Target, the nucleotidyl transferase AbiEii/AbiGii toxin family protein from Ignavibacteria: MEDLFSKFLELTKELKNQQVEYVLIGGMAINLHGFARNTEDIDLFVQPDELNIEKLRTALFNVFHDEQLEEITINELEKYSVIRYGSEFGFFIDLITRIGEKFNYEDLRWNEMKIDDCVIRVADVETLYKLKEKTYREIDAMDLRFLQMKMKNKND
Starting nanobody, numbered sequentially from its first residue: QVQLQESGGGLVQAGGSLRLSCAASGNFFRIVSAGWYRQAPGKERELVASINSGGGTNYADSVKGRFTISRDNAKNTVYLQMNSLKPEDTAVYYCAAFIEPASPPGSRIYRAKDYWGQGTQVTVSS

Structure prediction before any mutation:
């Protein structure tokens, strides 16, 4: 069984190769900020325009080789705020275009993180906190506490 | 097709209690997560409490220790128990649920979106 993190890095490499506009959020992003926790999901906030979604489908297909990925269209992402792909490897890819009232792709703050030879767009701590604080979706109190402490910058 | 219906609101004296219910009607879906929001006149809507698919909860600081969110998956219902109510708790309370309709057999693509109730008034007199 291929490990989630190994497959995650493969996906991020392909997302870069295809020039997909995305930001990593959720549990994997929190892991990359230094909070080790189990996660079964890769959560991608994606720019909701037709060209970007075409690039996204290509990137996903090149990693997972699943014809059902053709169902991930701009029209479906306009209709459903989250589309989830259940990979054959036992984990999920969540594709998100909006959260809450009007939290859009352009509202996300992110930094590039380099892991091995991969460059990953990761939401910054403040953005992750705002996404979790103002939404009822998938809130984990431990995540909120971690993010709060990280934002206080205890090294001051 | 899925509809959320709140109930349990009303007028209550300060220090009293109310229990709000939010029932999701329809077939072949699951509630992934749910939350209660409130909106007082002239104010923005604020998240009061949330509950995730694993039963984990979170609360606004203003209600911690007084309010409890819970869910009954068999009834597709979410509850907000409100104790030690204050006049500042006066608002219209809205249920929100993130709901995943059942996918066709063999599908690896799942879809979800938010649903909102129409709100129930809670008024706390001094």
Everything said here about structure and binding is the output of computation, and none of it has been measured.

The first mutant carries Y110L, in CDR3 of the nanobody. This mutation is predicted to be strongly damaging, so the starting design remains the parent sequence. In the parent sequence, Y110 pairs backbone to backbone with target residue R84 and lays its side chain against the same residue. L110 keeps the backbone pairing, but its side chain turns to target residues E71, I72 and I83, and the whole binder is modelled in a different position. Leucine is shorter than tyrosine and may not be able to cover R84 in the same way.

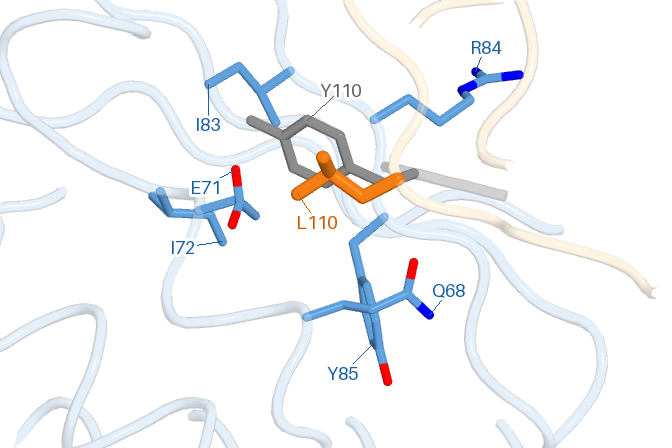
Close-up of Y110L, with the old side chain in gray, the new one in orange and target residues Q68, E71, I72, I83, R84 and Y85 in blue; the old binder is laid onto the new pose. The close-ups each come from a single predicted structure, whose polar contacts are dashed; the discussion ignores those that don't recur across predictions.

The next mutant combines R108F and Y110F, two CDR3 positions separated by one residue. It is far less likely to bind, by the model, and the parent sequence is unchanged. R108 forms a salt bridge with target D66, rests against Q68 and Y85, and makes backbone hydrogen bonds to Q68 and G86. Y110 covers R84. With both mutations present, the model settles on no trustworthy placement, so there are no new contacts to compare. The loss of a positive charge facing D66 is a plausible contributor, though this mutant cannot separate the two mutations.

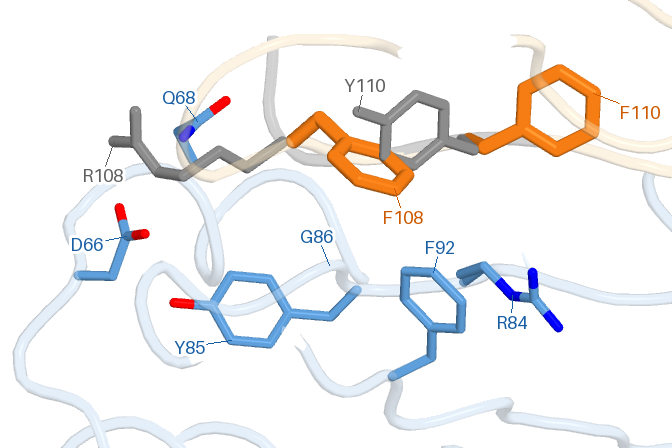
Close-up of R108F and Y110F, with target residues D66, Q68, R84, Y85, G86 and F92.

I109V and R111S, also in CDR3, are made together in the following mutant. Predicted binding is greatly reduced, and neither mutation is kept. In the parent sequence, I109 fits against target residues Q68, E71, I72 and Y85, while R111 forms salt bridges with E71 and E76 and lies along Y80. Again the model gives no dependable arrangement for the changed residues. Serine carries no charge to offer the two glutamates, which may explain much of the loss, but the contribution of the smaller valine remains unknown.

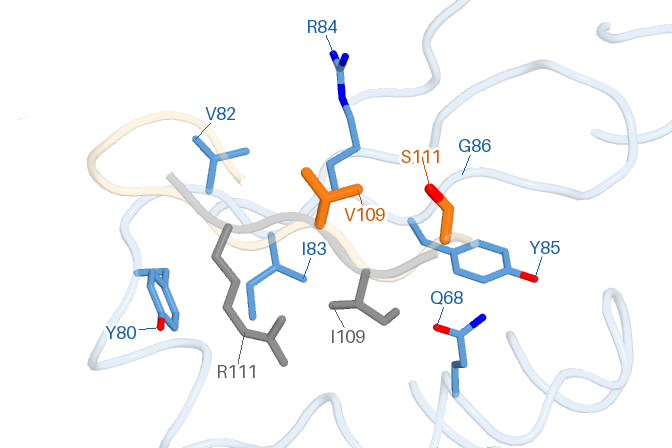
Close-up of I109V and R111S, with target residues Q68, Y80, V82, I83, R84, Y85 and G86.

A112L changes a small CDR3 residue near the end of the loop into a larger hydrophobic one. This mutation is predicted to be advantageous, and it is carried forward into a new parent sequence. A112 pairs through its backbone with target residues S81 and V82, and L112 does exactly the same. The other differences lie at neighboring positions: S53 gains a hydrogen bond to E138, R111 now also touches I83, and the backbone of D114 gains a hydrogen bond to S81. The leucine side chain has no new target contact of its own, so the contacts do not show directly how it helps.

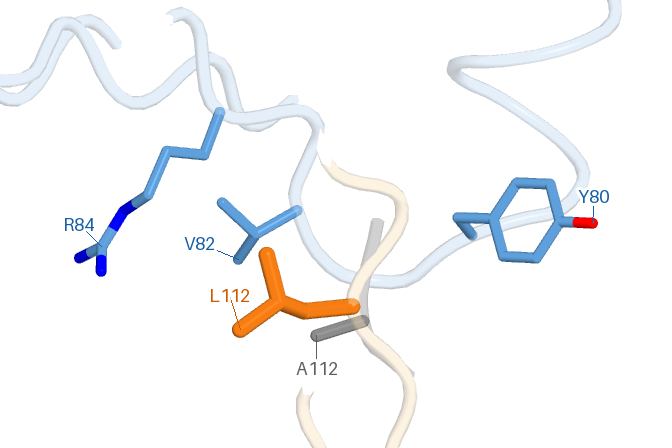
Close-up of A112L, with target residues Y80, V82 and R84.

The next mutant pairs S33T in CDR1 with F98L in CDR3. Together they are tolerated: predicted binding is essentially unchanged, and the parent sequence stays as it is. S33 makes only marginal contact with the target, whereas T33 lies against Y136 and R137. F98 covers V82, Y136 and R137 and uses its backbone to hydrogen-bond Y136; L98 keeps all of this except the contact with R137. R111 also reaches E76, and L112 touches V82. Leucine is still hydrophobic, which probably helps it stand in for phenylalanine, although a compensating effect from T33 cannot be excluded.

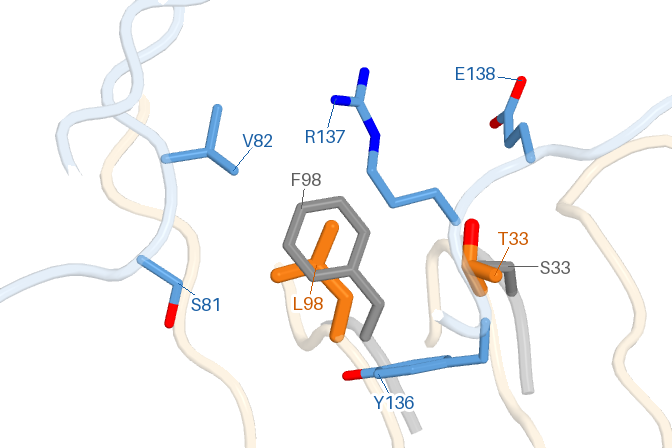
Close-up of S33T and F98L, with target residues S81, V82, Y136, R137 and E138.

N52L in CDR2 and D114S in CDR3 are tested together. The mutant is a much poorer predicted binder, and the parent sequence is retained. N52 touches target E138 and hydrogen-bonds the backbone of I139; L52 lies against both residues but loses that hydrogen bond. D114 forms a salt bridge with R137 and hydrogen bonds with S81 and Y136, whereas S114 has little more than a glancing contact with S81. Contacts from N58 to I139 and from the backbone of F98 to Y136 also disappear. Losing the negative charge opposite R137 is a likely factor, but N52L may contribute too.

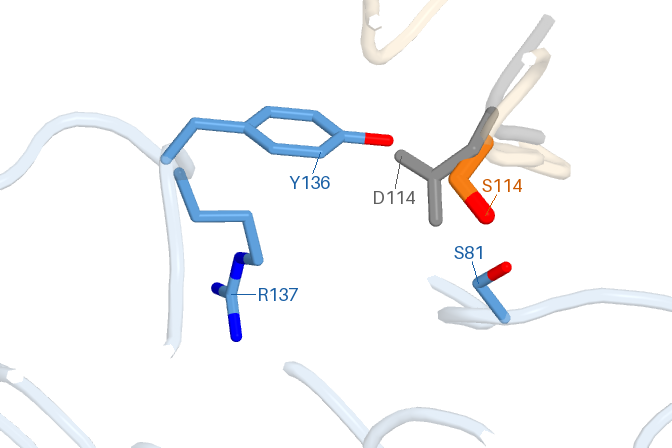
Close-up of D114S, with target residues S81, Y136 and R137.

G35I in CDR1 and S107T in CDR3 make up the next mutant. The pair is predicted to be severely damaging, and neither mutation enters the parent sequence. Both original residues sit at the edge of the contact surface, G35 beside target Y136 and S107 beside Q68. The model offers no reliable placement for either replacement. Isoleucine is far bulkier than glycine and may crowd the space next to Y136, but the effect of S107T cannot be judged separately here.

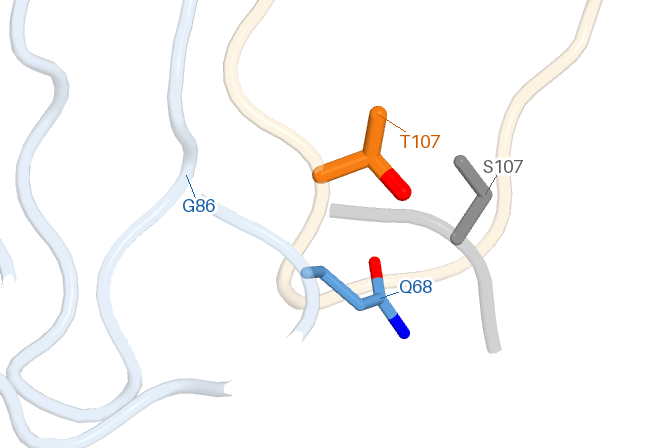
Close-up of S107T, with the variant laid onto the earlier design's pose and target residues Q68 and G86 shown.

R30G in CDR1 is combined with D114Y in CDR3. Predicted binding is reduced, and the parent sequence does not change. R30 sits near target R84, a residue of the same charge, and G30 has no lasting contact there. Y114 keeps the backbone hydrogen bond to S81 and still covers Y136, but the salt bridge with R137 and the side-chain hydrogen bonds of D114 are gone. N52 and S53 lose their hydrogen bonds to I139 and E138, and A96 no longer touches Y136. Removing a like charge might be expected to help, so the loss of the aspartate's charge is the more natural suspect, though the two mutations are not separated.

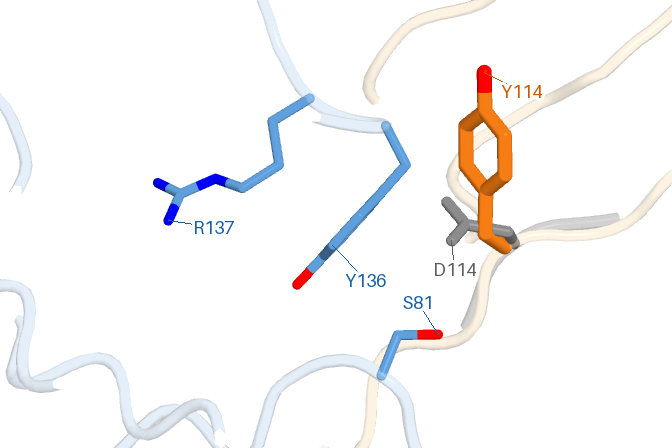
Close-up of D114Y, with target residues S81, Y136 and R137.

G35S places a small polar side chain at the CDR1 position next to target Y136. The modelled interaction gets weaker, and glycine is kept. S35 itself makes no more than the slight contact with Y136 that G35 already has. Around it, S33 gains a hydrogen bond to the backbone of R137, but A96 loses its contact with Y136, and the backbones of A97 and F98 lose their hydrogen bonds to the same tyrosine. The pattern suggests that even a small added side chain disturbs the way CDR3 settles around Y136.

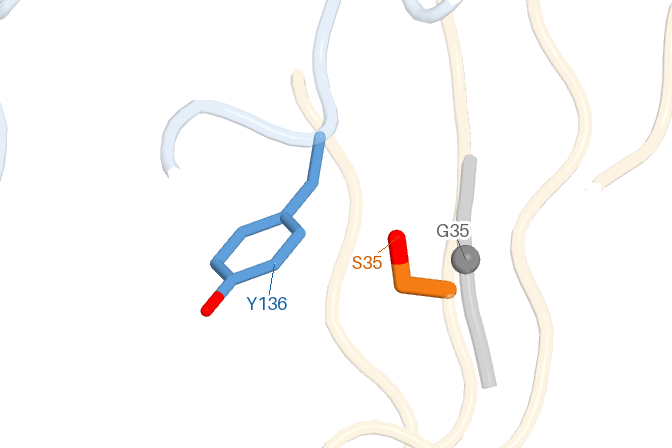
Close-up of G35S, with target residue Y136.

P101L and Y110F, both in CDR3, are introduced together. This mutant is a better predicted binder, and both mutations are carried forward in a new parent sequence. P101 has no lasting contact with the target, while L101 lies against Y80. F110 retains both the backbone pairing with R84 and the side-chain contact with it, and R108 adds a contact with D66. The hydrophobic contact between L101 and Y80 is the clearest gain, but the pair alone does not show which mutation is responsible.

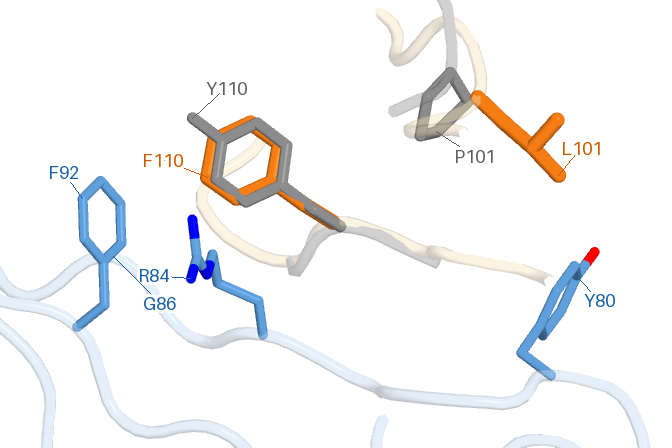
Close-up of P101L and Y110F, with target residues Y80, R84, G86 and F92.

The following mutant brings phenylalanine to two CDR3 positions, A96F and S107F. It is less likely to bind, by the model, and the parent sequence is kept. Both A96 and F96 touch target Y136, and F107 gains a contact with E71. W116 also moves onto Y136, but L47 and S50 lose their contacts with that residue, and A97 loses its backbone hydrogen bond to it. The larger ring at position 96 may push neighboring residues away from Y136, and phenylalanine has little to offer a charged glutamate; the shares of the two mutations remain unresolved.

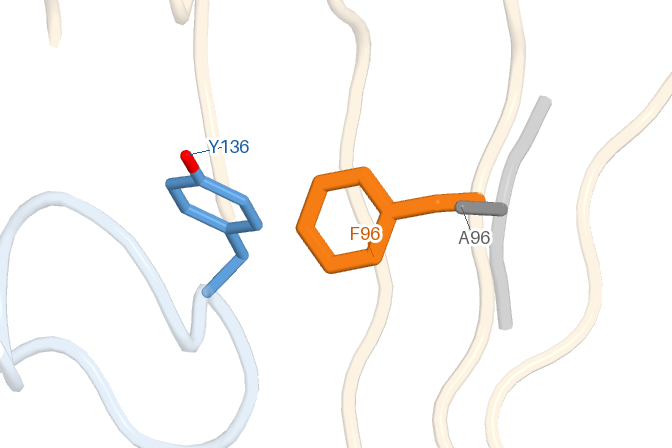
Close-up of A96F, with target residue Y136.

S107T is now tested alone. Predicted binding falls sharply, and serine remains in the parent sequence. S107 only grazes target Q68, and T107 makes equally slight contact with Y80 and V82. Farther away, L47 loses its contact with Y136, and N52 loses both its contact with E138 and its hydrogen bond to the backbone of I139. The single mutation shows that this position is sensitive in its own right, but the contacts do not explain why so small an addition has so large an effect.

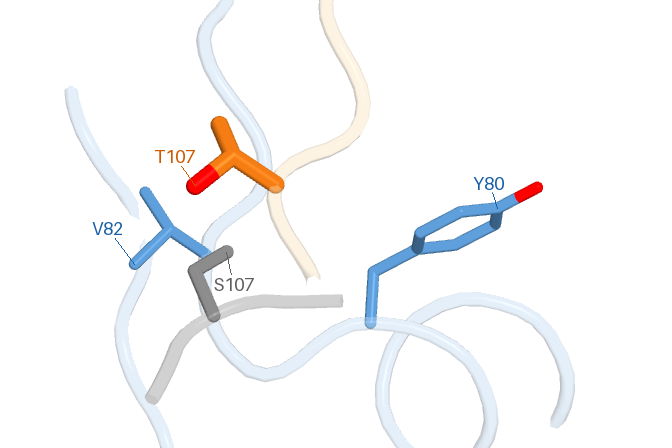
Close-up of S107T, with the old binder laid onto the new pose and target residues Y80 and V82 shown.

F110Y restores the original CDR3 tyrosine while leaving L101 and L112 in place. Predicted binding is about the same, so the parent sequence keeps F110. Y110 and F110 make the same backbone pairing with target R84 and the same side-chain contact; the only listed loss is the contact between R108 and D66. The tyrosine hydroxyl therefore seems to matter little here. The comparison also suggests that P101L accounts for most of the gain seen when P101L and Y110F are introduced together.

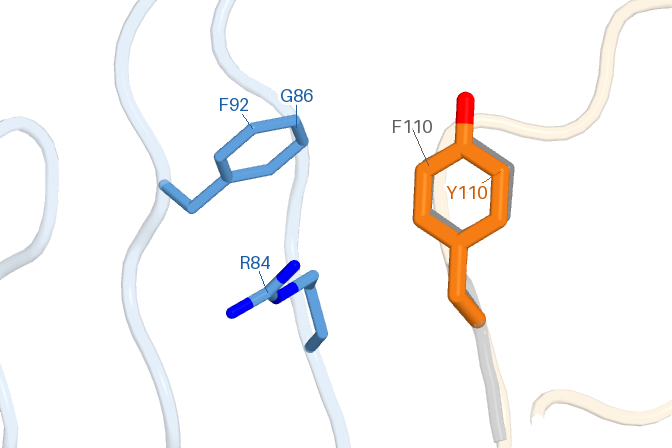
Close-up of F110Y, with target residues R84, G86 and F92.

S50I in CDR2 joins D114M in CDR3 in the next mutant. The combination is predicted to be damaging, and neither mutation is adopted. S50 touches target Y136, whereas I50 shifts to I139. M114 keeps its backbone hydrogen bond to S81 and its contact with Y136, but it loses the salt bridge with R137 and the side-chain hydrogen bonds to S81 and Y136. L47 leaves Y136, and N52 and S53 lose their hydrogen bonds to I139 and E138. An uncharged methionine cannot replace the aspartate's attraction to R137, although S50I may also be to blame.

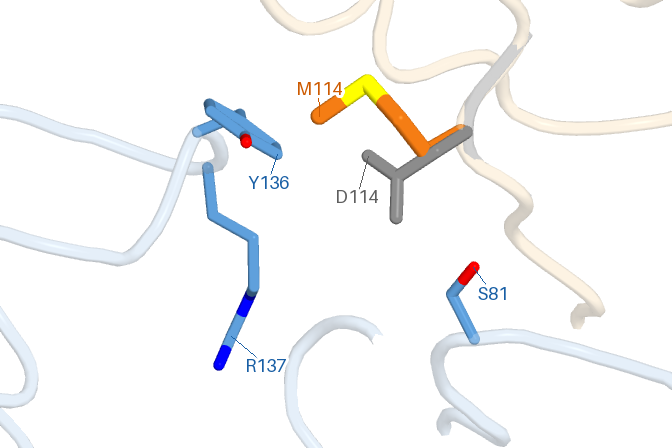
Close-up of D114M, with target residues S81, Y136 and R137.

I109Q and D114Y, again in CDR3, are made together. The modelled interaction becomes much weaker, and the parent sequence stands. I109 covers target residues Q68, E71, I72 and Y85; Q109 touches only I72 and hydrogen-bonds the backbone of Q68. Y114 spreads over S81, Y136 and R137 but has no salt bridge. S33, Y37 and R108 gain hydrogen bonds to the target backbone, yet these do not rescue the prediction. A polar glutamine is probably a poor substitute for isoleucine beside I72 and Y85, and the loss of D114 may add to the damage.

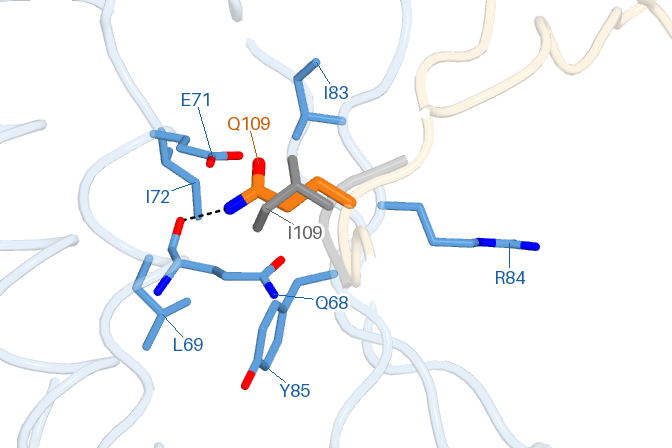
Close-up of I109Q, with target residues Q68, L69, E71, I72, I83, R84 and Y85.

R30H in CDR1 and F98Q in CDR3 form the next pair. The mutant is a poorer predicted binder, and both original residues stay. H30 has no lasting contact with the target, while R30 sits close to the like-charged R84. Q98 keeps the backbone hydrogen bond to Y136 and touches Y136 and R137, but it loses V82. D114 also gives up its hydrogen bonds to S81, and R108 its contact with D66. Glutamine is less suited than phenylalanine to a hydrophobic neighbor such as V82, which may explain part of the result; the role of R30H is unclear.

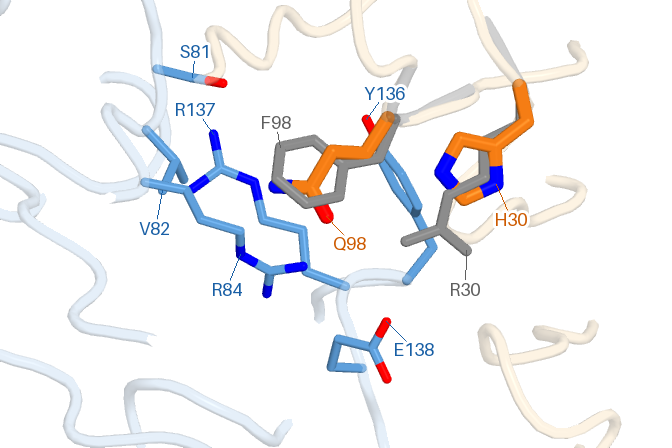
Close-up of R30H and F98Q, with target residues S81, V82, R84, Y136, R137 and E138.

F110M exchanges the CDR3 aromatic ring for a long, flexible hydrophobic side chain. The mutation is tolerated, with predicted binding essentially unchanged, and F110 is retained. M110 preserves the backbone pairing with target R84, still covers that residue, and adds a contact with F92. An aromatic ring therefore does not seem essential at this position, provided that the side chain is long enough to lie over R84.

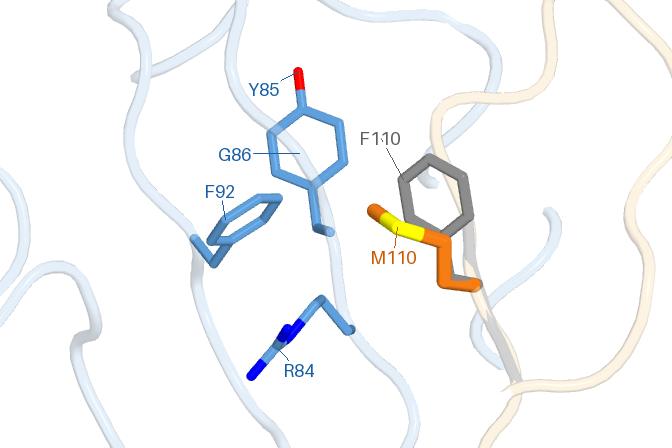
Close-up of F110M, with target residues R84, Y85, G86 and F92.

G106R adds a long, positively charged side chain to CDR3. Predicted binding is again about the same, and glycine stays in the parent sequence. Position 106 contributes a backbone hydrogen bond to target Q68, and R106 preserves it. R108 loses its contact with D66, while the new arginine side chain gains no listed contact. That fits a position where the backbone matters more than the side chain.

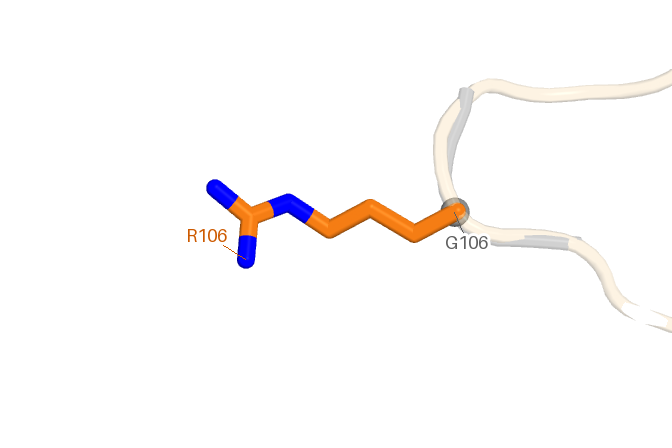
Close-up of G106R, where no target residue is close enough to be drawn.

The best predicted binder carries P101L, Y110F and A112L, and is predicted to be far better than the starting design.
Final nanobody: QVQLQESGGGLVQAGGSLRLSCAASGNFFRIVSAGWYRQAPGKERELVASINSGGGTNYADSVKGRFTISRDNAKNTVYLQMNSLKPEDTAVYYCAAFIELASPPGSRIFRLKDYWGQGTQVTVSS

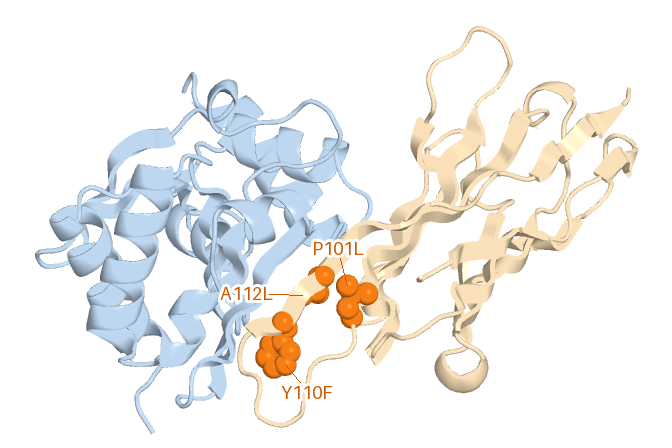
The whole final complex, with the target in pale blue, the binder in pale orange and the side chains that differ from the start as orange spheres.

For this target, the predictions favor a binder whose CDR3 lies along target residues 81 to 86 and whose other loops gather around Y136 and its neighbors. Charge complementarity appears central. R108 faces D66, R111 faces E71 and E76, and D114 faces R137. Serine, tyrosine and methionine at position 114 all appear in weakened mutants, which supports keeping an acidic residue there, although each comes with a second mutation. The evidence for the two arginines is also shared with companion mutations, but F110 is harmless in the later parent sequence, which makes R108F the likelier cause of its mutant's failure.

Hydrophobic side chains suit several positions between and beside these charges. Isoleucine is the safest choice at 109, with valine and glutamine both found in much weaker combinations. Position 110 accepts tyrosine, phenylalanine or methionine against R84, while leucine fails in the starting design. Position 98 appears to want a hydrophobic residue: leucine is tolerated alongside S33T, but glutamine appears in a weakened pair. Leucine at 101, facing Y80, and leucine at 112 are both favored, though the benefit at 112 is not explained by direct side-chain contacts.

Small residues deserve protection where space seems limited. The predictions favor glycine at 35 and serine at 107, since G35S and S107T are each damaging alone. Alanine at 96 is also the cautious choice, but its evidence comes from a double mutation. N52 and S50 are best left alone for the same reason, while R30 remains unresolved because both of its replacements come with another mutation. Position 106 is more permissive, as long as its backbone can still reach Q68.